# Designing an antibody Fv against a Eubacteriales helix-turn-helix domain-containing protein

Target (residues cited without a prefix): MQNKTEIMAQIVALLSQLIDNGAEPPKAMPPEHSAEPVEMLTIKECSEAVSGLSEHTVRQLVAQKKIPYIRTGQGKRGKILISKSALLDYMKGAA

Starting Fv (heavy chain H:, light chain L:, each numbered sequentially): VH: QVQLKESGPGLVAPSQSLSITCTVSGFSLTDYNVHWVRQPPGKGLEWLGVIESKGDTYYNSALMSRLSINRDNSKSQVFLKLNSLQTDDTAIYYCARLDFDAEEADNYWGQGTLVTVSA VL: DIQMTQSPASLSASVGETVTITCRASENIMDFLAWYQHKQGKSPQLLVYNTDDLAEGVPSRFSGSGSGTQFSLKINSLQPEDFGSYYCQHNIYSPWTFGGGTKLEIK

Computed backbone of the complex, before any changes:
Amino acid sequence: MQNKTEIMAQIVALLSQLIDNGAEPPKAMPPEHSAEPVEMLTIKECSEAVSGLSEHTVRQLVAQKKIPYIRTGQGKRGKILISKSALLDYMKGAA
Amino acid sequence: QVQLKESGPGLVAPSQSLSITCTVSGFSLTDYNVHWVRQPPGKGLEWLGVIESKGDTYYNSALMSRLSINRDNSKSQVFLKLNSLQTDDTAIYYCARLDFDAEEADNYWGQGTLVTVSA
Amino acid sequence: DIQMTQSPASLSASVGETVTITCRASENIMDFLAWYQHKQGKSPQLLVYNTDDLAEGVPSRFSGSGSGTQFSLKINSLQPEDFGSYYCQHNIYSPWTFGGGTKLEIK
Repeated sequence: MQNKTEIMAQIVALLSQLIDNGAEPPKAMPPEHSAEPVEMLTIKECSEAVSGLSEHTVRQLVAQKKIPYIRTGQGKRGKILISKSALLDYMKGAA
Repeated sequence: QVQLKESGPGLVAPSQSLSITCTVSGFSLTDYNVHWVRQPPGKGLEWLGVIESKGDTYYNSALMSRLSINRDNSKSQVFLKLNSLQTDDTAIYYCARLDFDAEEADNYWGQGTLVTVSA
Repeated sequence: DIQMTQSPASLSASVGETVTITCRASENIMDFLAWYQHKQGKSPQLLVYNTDDLAEGVPSRFSGSGSGTQFSLKINSLQPEDFGSYYCQHNIYSPWTFGGGTKLEIK
């Protein structure tokens, strides 16, 4: 059975493909290991999680590839999901 | 039972201000974004602006000096104001709840209200 | 602002034909593109969102495709009720600009 660390590494690898051309995917462990699943936020939830952050700004960050995201959903639905930790790390560096 | 309905003045003179009210029901304005769109006669759809659930507003760049969007959450109303009217501001004006990041796409439109700007 | 260039501006076709309408974005909009049908006297009706997802209740003869800056709406086996105007719209970030529209007339 795959452990949570391997599952997280797969999620992070997909996100890395969206961030940077030619960058290698991160290893299985994020820098700060989480014992729980990575919390993923919708664009609206990102704006709710950070005071002063609008949906417009989150969309700009996604479009400019400043934060990693994935699109989930099979078939006829998908939504943009952003790692909460990646969002917060970006916001610390941008401030 | 999501509904949106525009109410506007019908006829307005040039140089005056246009005010349109979008009254919503079946949802809270603090949970959803509301967009404004217009269509001048014989022309295409034009996006005017949005008020996001948190209250932030964004506008069409060509109109932003004359355009404002406000709301009264307790009355379930969103307001569009367009100043310094010109005859080419004649259009059908729509408010809409649009969200394409949800599990199902939000696509709720009002019926639209015609505003004619004429001397 | 992102400009959306839609073509053709008008199109005539017969019932049963297949037509394709195209939309070009001036910048990469990833898959953040919607298609609407708009008939005179009615509110706009969403057909497709996120490039290729059909909205609720839309017949499967409608399909969207594309990515980045190039997008298409395809209507297979045109029906009499398909006449009207069609618009693309990006929603990557505000302003959510529309294409210029395509007027589809059924012969």

All structures and binding outcomes here are computed, not measured.

## Round 1

Is the variant with H:N33S, L:S94T and L:W96Y predicted to bind better than the starting design?

Prediction: No, worse. H:N33 in CDR-H1 originally hydrogen-bonds to E55, while L:S94 and L:W96 in CDR-L3 graze H56 and R59. Serine may be too short to reach E55, but the variant cannot be placed reliably on the target.

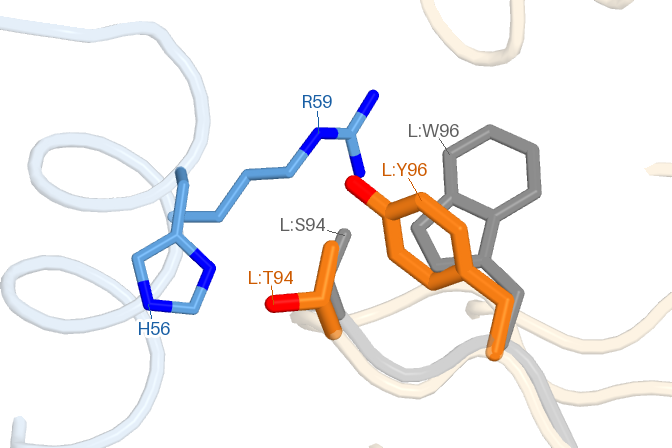
L:S94T and L:W96Y near H56 and R59, overlaid on the earlier pose, with old side chains gray, new ones orange and target residues blue. In every panel, a dashed line is a polar contact in that particular model; some don't hold up in repeat predictions, and the text doesn't count them.

## Round 2

Should we expect H:N33R to leave binding intact, or change it?

Prediction: Change it, for the worse. A salt bridge replaces the hydrogen bond to E55, but arginine brings positive charge close to R59, and H:E52 loses its contacts with E55 and H56. Those costs probably outweigh the new pairing.

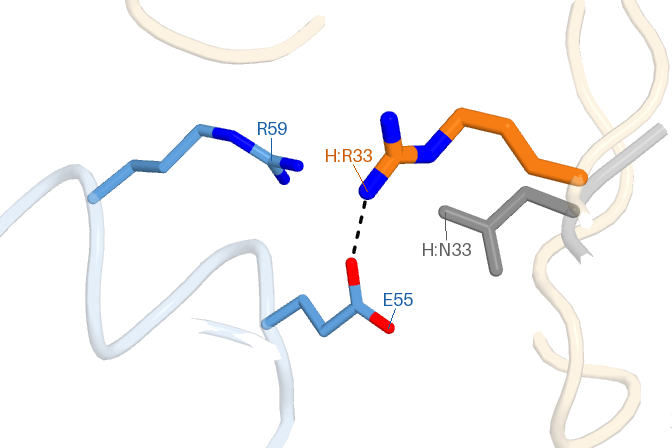
H:N33R with E55 and R59.

## Round 3

Which binds more tightly, the running best or a variant with H:E52I and H:K54L?

Prediction: The running best, by far. In CDR-H2, H:E52 hydrogen-bonds to the backbone of E55 and H56, and H:K54 to that of S47 and L53. Hydrocarbon side chains cannot make such bonds, a likely reason no dependable pose emerges.

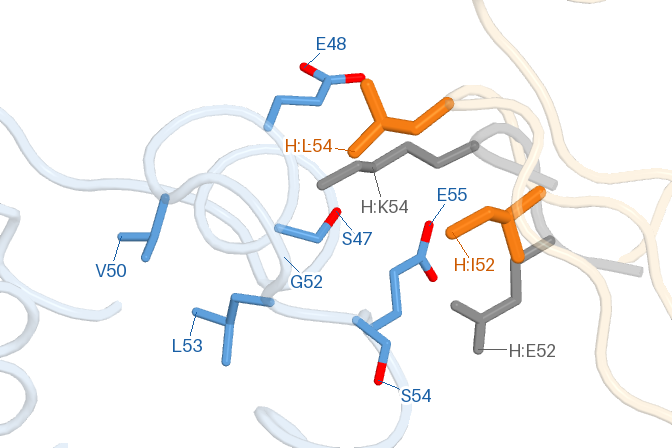
H:E52I and H:K54L near S47, L53 and E55.

## Round 4

Is the variant with L:N50R and L:S94D predicted to be the better binder?

Prediction: No, comparable, so the running best stays. In CDR-L2, arginine gives up asparagine's hydrogen bond to the G78 backbone and sits near the likewise positive R71. Meanwhile L:D94 hydrogen-bonds to H56, and L:D52 pairs with R77. Gains and losses may cancel.

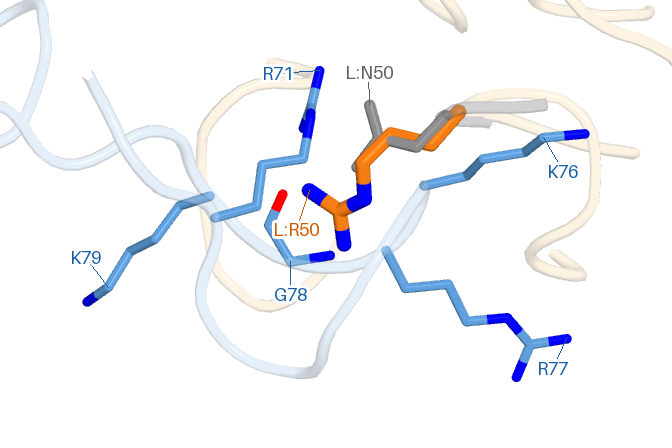
L:N50R near R71 and G78.

## Round 5

Should we expect H:S53Y, H:D101F and L:D53E to preserve binding, or alter it?

Prediction: Alter it, much for the worse. Originally H:S53 brushes K44 and E55, L:D53 rests against K76, and H:D101 in CDR-H3 forms a salt bridge with R59. Phenylalanine cannot keep that bridge, though without a reliable pose the cause remains uncertain.

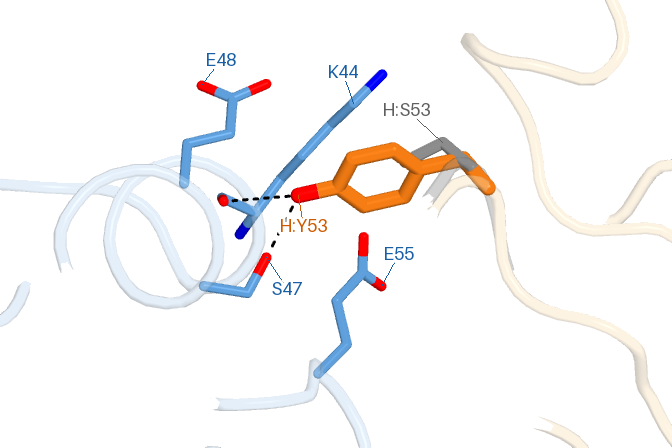
H:S53Y near K44 and E55.

## Round 6

Compare the running best with a variant carrying H:Y32I and L:I92R: which binds more tightly?

Prediction: The running best, by a wide margin. H:Y32 only skims K44, while L:I92 in CDR-L3 lies against A63. A long, positive side chain may suit this nonpolar contact near R59 poorly, but the variant's pose is too uncertain to tell.

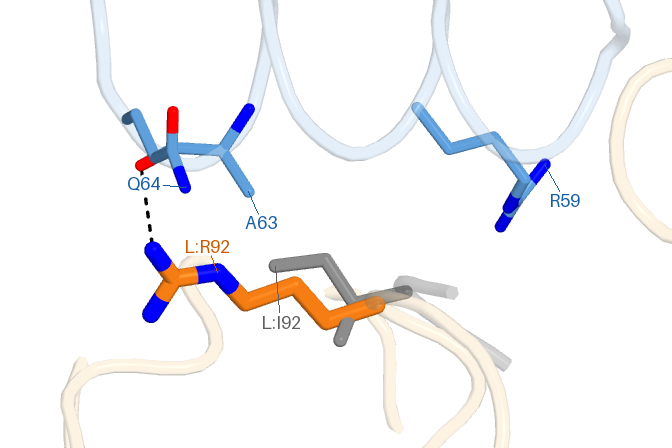
L:I92R near R59 and A63.

## Round 7

Is the L:N91D variant predicted to be the better binder here?

Prediction: Yes, and it becomes the running best. This CDR-L3 position keeps its backbone hydrogen bond to R59 and adds a salt bridge. H:D101 releases R59, contacting K79 and the I80 backbone instead. Aspartate plausibly helps by supplying a complementary charge in nearly the same shape.

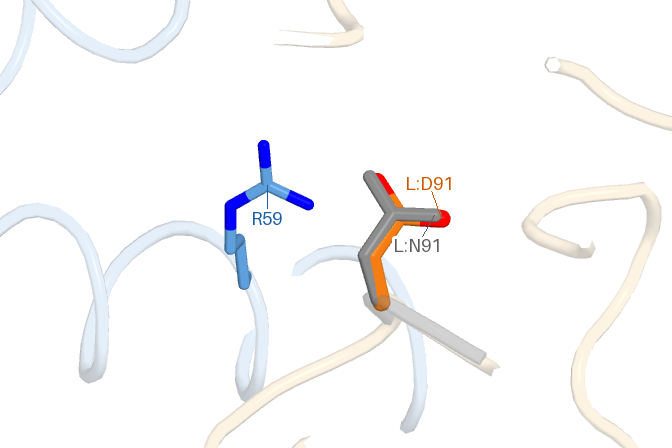
L:N91D with R59.

## Round 8

Should we expect H:E52W and H:A102K to leave binding intact, or change it?

Prediction: Change it, for the worse. Tryptophan still touches E55 but loses glutamate's hydrogen bonds to the E55 and H56 backbone. In CDR-H3, lysine makes no lasting contact where alanine brushed K79, perhaps because like charges repel.

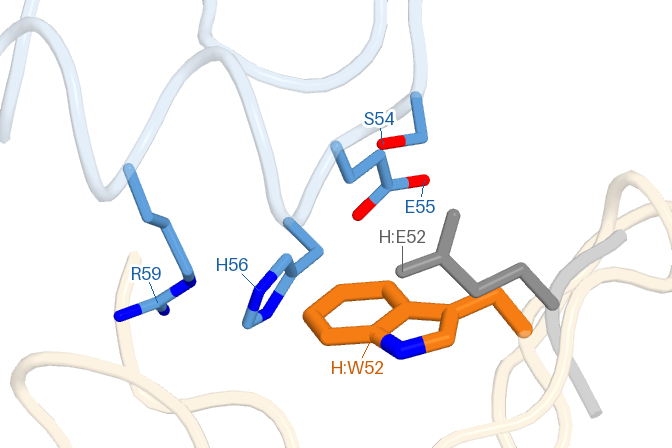
H:E52W near E55 and H56.

## Round 9

Which binds more tightly, the running best or a variant with L:F32W and L:L54D?

Prediction: The variant, so both swaps carry forward. In CDR-L1, phenylalanine touches only I80, whereas tryptophan spans I43, R59, V62, Y69 and I80 and hydrogen-bonds to Y69. H:D101 also regains its R59 bridge. L:D54 loses leucine's faint touch on K76, so the larger ring is the likelier contributor, though it is not tested alone.

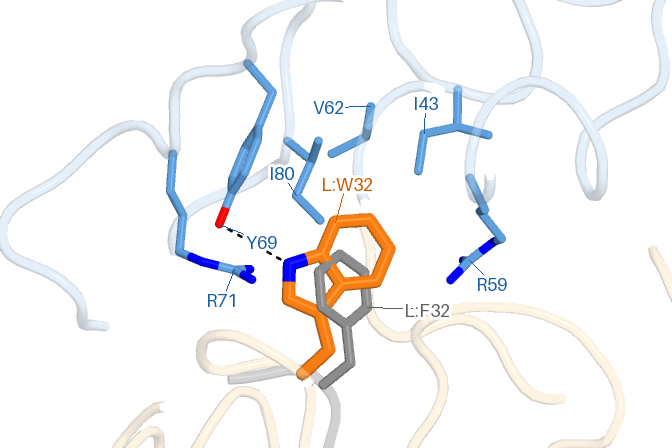
L:F32W among I43, R59, V62, Y69 and I80.

## Round 10

Is the variant with H:K54Y, H:Y58R and H:E104D predicted to bind better?

Prediction: No, far worse. H:Y54 hardly reaches S47, forfeiting lysine's bonds to the S47 and L53 backbone, and L:W32 loses its bond to Y69. These losses may dominate, since H:R58 retains the CDR-H2 contacts with S54 and H56, and H:D104 in CDR-H3 gains a bridge to R77.

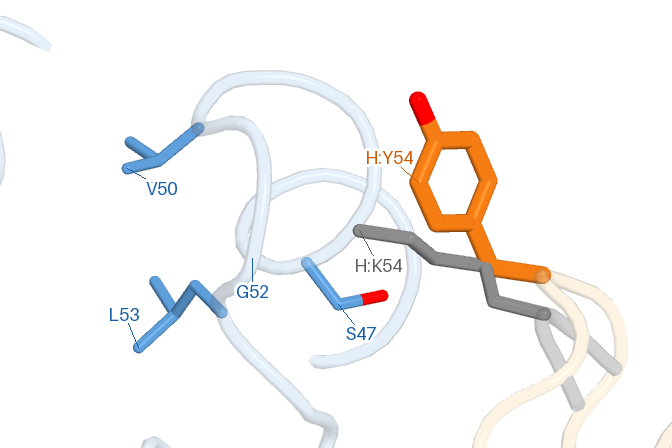
H:K54Y near S47 and L53.

## Round 11

Should we expect H:E52Y and H:S53K to preserve binding, or alter it?

Prediction: Alter it, much for the worse. H:K53 gains a salt bridge with E48, but H:Y52 loses the backbone bonds at E55 and H56. Hydrogen bonds to I80, Y69 and R71 vanish elsewhere. All three variants replacing H:E52 fare worse, suggesting its carboxylate matters, although each includes another swap.

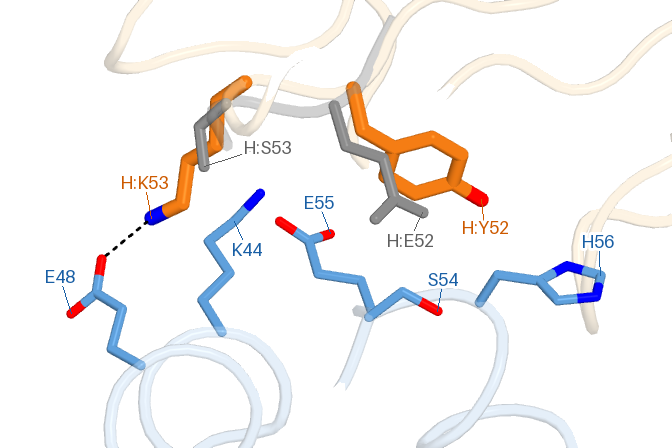
H:E52Y and H:S53K near E48, E55 and H56.

## Round 12

Compare the running best with a variant carrying H:A102E and L:I92L: which binds more tightly?

Prediction: The variant, which becomes the running best. Where alanine merely grazes G78 and K79, glutamate forms a salt bridge with K79. L:L92 preserves the nonpolar contact with A63. The added charge pair is the likelier explanation, though the swaps are not separated.

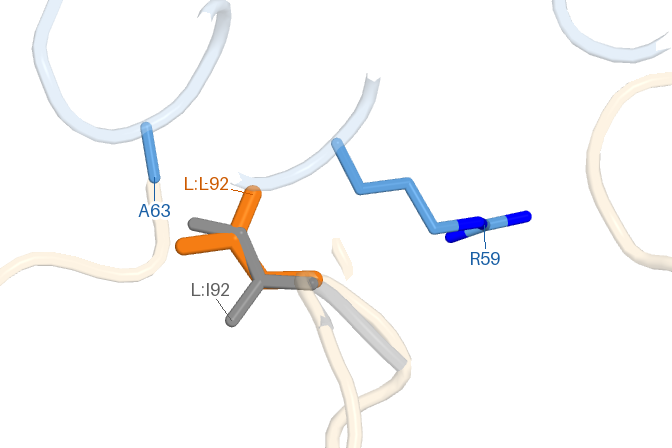
L:I92L near R59 and A63.

## Round 13

Is the variant with H:Y58F and H:F100I predicted to be the better binder?

Prediction: No, worse. H:F58 lies against S54 and H56 but lacks the hydroxyl that bonded to S54. In CDR-H3, H:I100 loses phenylalanine's slight contact with R71, and H:E102 no longer bridges to K79. Either polar loss could contribute.

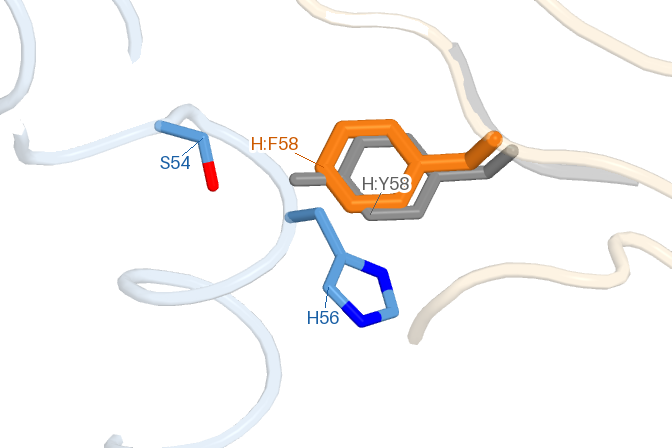
H:Y58F with S54 and H56.

## Round 14

Should we expect H:Y32N, L:I29V and L:M30I to leave binding intact, or change it?

Prediction: Change it, for the better; all three carry forward. Neither H:32 nor L:29 holds a steady contact before or after, and L:I30 in CDR-L1 meets Y69 as methionine does. Elsewhere, framework residue L:Y49 gains a hydrogen bond to R77, and L:Y93 touches H56 again. The swapped residues' own contacts do not explain the gain.

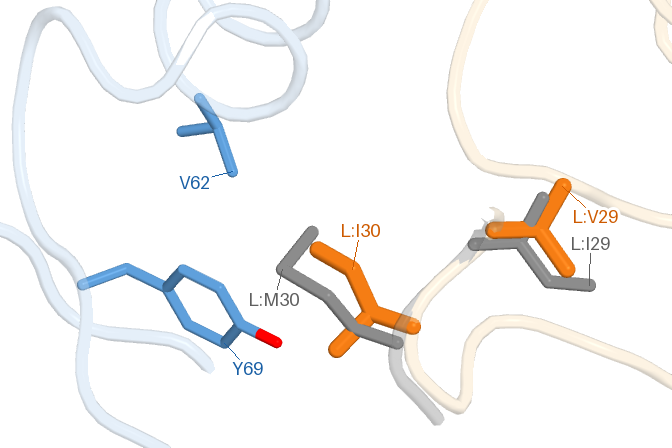
L:I29V and L:M30I near V62 and Y69.

## Round 15

Which binds more tightly, the running best or a variant with L:L92F and L:Y93I?

Prediction: The running best, by far. L:F92 still touches A63 but loses the backbone hydrogen bond to R59. L:Y93 covers H56, R59, Q60 and A63, whereas isoleucine scarcely reaches Q60. This helix face seems to need the broad ring at L:93.

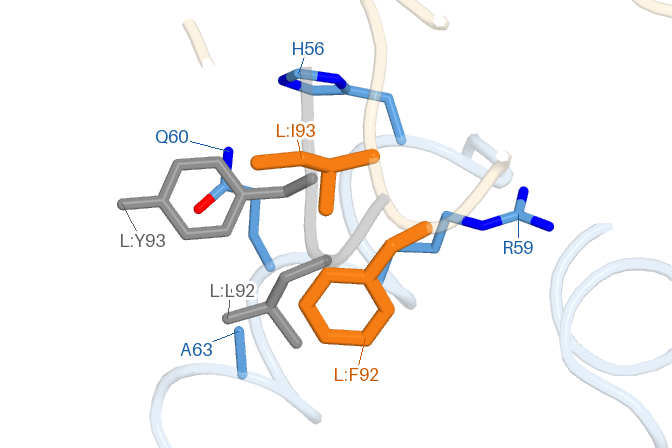
L:L92F and L:Y93I beside H56, R59, Q60 and A63.

## Round 16

Is the variant with H:D101F and H:E104W predicted to bind better?

Prediction: No, far worse. H:F101 gives up the R59 salt bridge and the backbone bond with I80, only brushing K79. H:W104 loses the R77 bridge and finds no lasting partner. Aromatic bulk appears a poor substitute for negative charge against this basic surface.

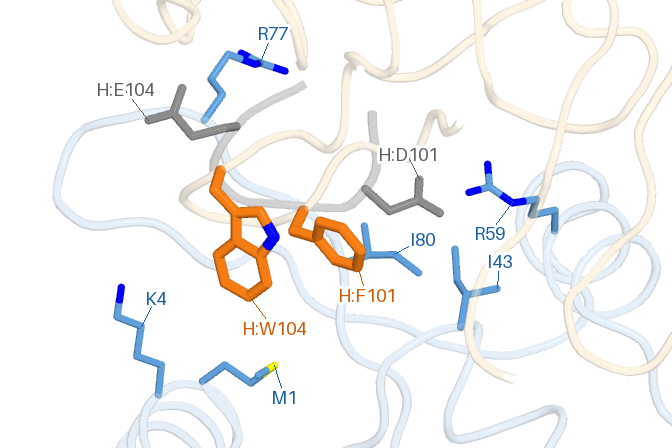
H:D101F and H:E104W with R59, R77 and I80.

## Round 17

Should we expect H:E102G and L:W32F to preserve binding, or alter it?

Prediction: Alter it, for the worse. Glycine cannot bridge to K79. Phenylalanine keeps touching Y69 and I80 but loses I43, R59 and the hydrogen bond to Y69. This fits the readings of rounds 9 and 12 without separating the two effects.

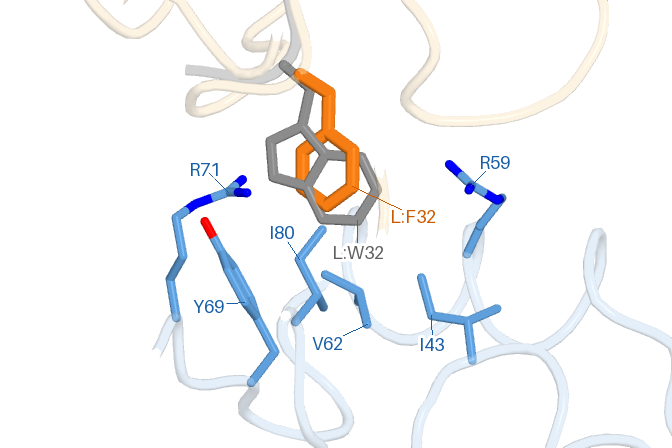
L:W32F among I43, R59, Y69 and I80.

## What the predictions favor

The best design overall comes from round 14 and is predicted to bind far better than the start. It carries H:Y32N, H:A102E, L:I29V, L:M30I, L:F32W, L:L54D, L:N91D and L:I92L.

Final Fv: VH: QVQLKESGPGLVAPSQSLSITCTVSGFSLTDNNVHWVRQPPGKGLEWLGVIESKGDTYYNSALMSRLSINRDNSKSQVFLKLNSLQTDDTAIYYCARLDFDEEEADNYWGQGTLVTVSA VL: DIQMTQSPASLSASVGETVTITCRASENVIDWLAWYQHKQGKSPQLLVYNTDDDAEGVPSRFSGSGSGTQFSLKINSLQPEDFGSYYCQHDLYSPWTFGGGTKLEIK

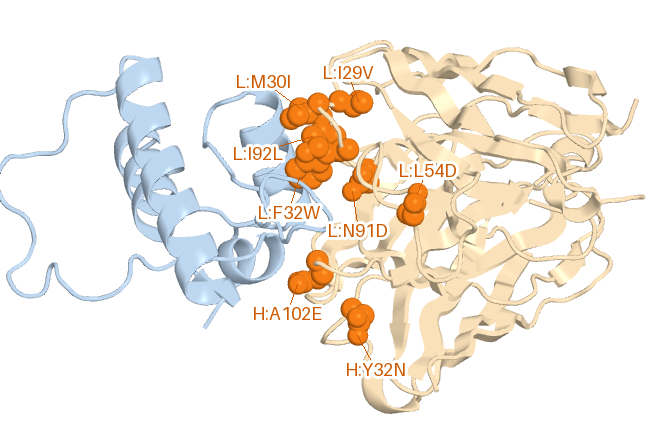
The final complex, with the target pale blue, the binder pale orange and side chains that differ from the start as orange spheres.

The predictions favor acidic side chains facing the target's basic residues: L:D91 and H:D101 at R59, H:E102 at K79, H:E104 at R77 and L:D31 at R71. Only L:N91D shows a predicted gain on its own.

They favor aromatics at two broad contacts, L:W32 across I43, R59, Y69 and I80, and L:Y93 along the helix from H56 to A63, with aliphatic residues at L:30 and L:92. Around S47 and S54 to H56, they favor the hydrogen bonding of H:N33, H:E52, H:K54 and H:Y58.

They argue against hydrophobic replacements at H:52, H:54 and H:101, smaller side chains at L:32 and L:93, and arginine at H:33. A new salt bridge is not enough when established hydrogen bonds are lost along the way.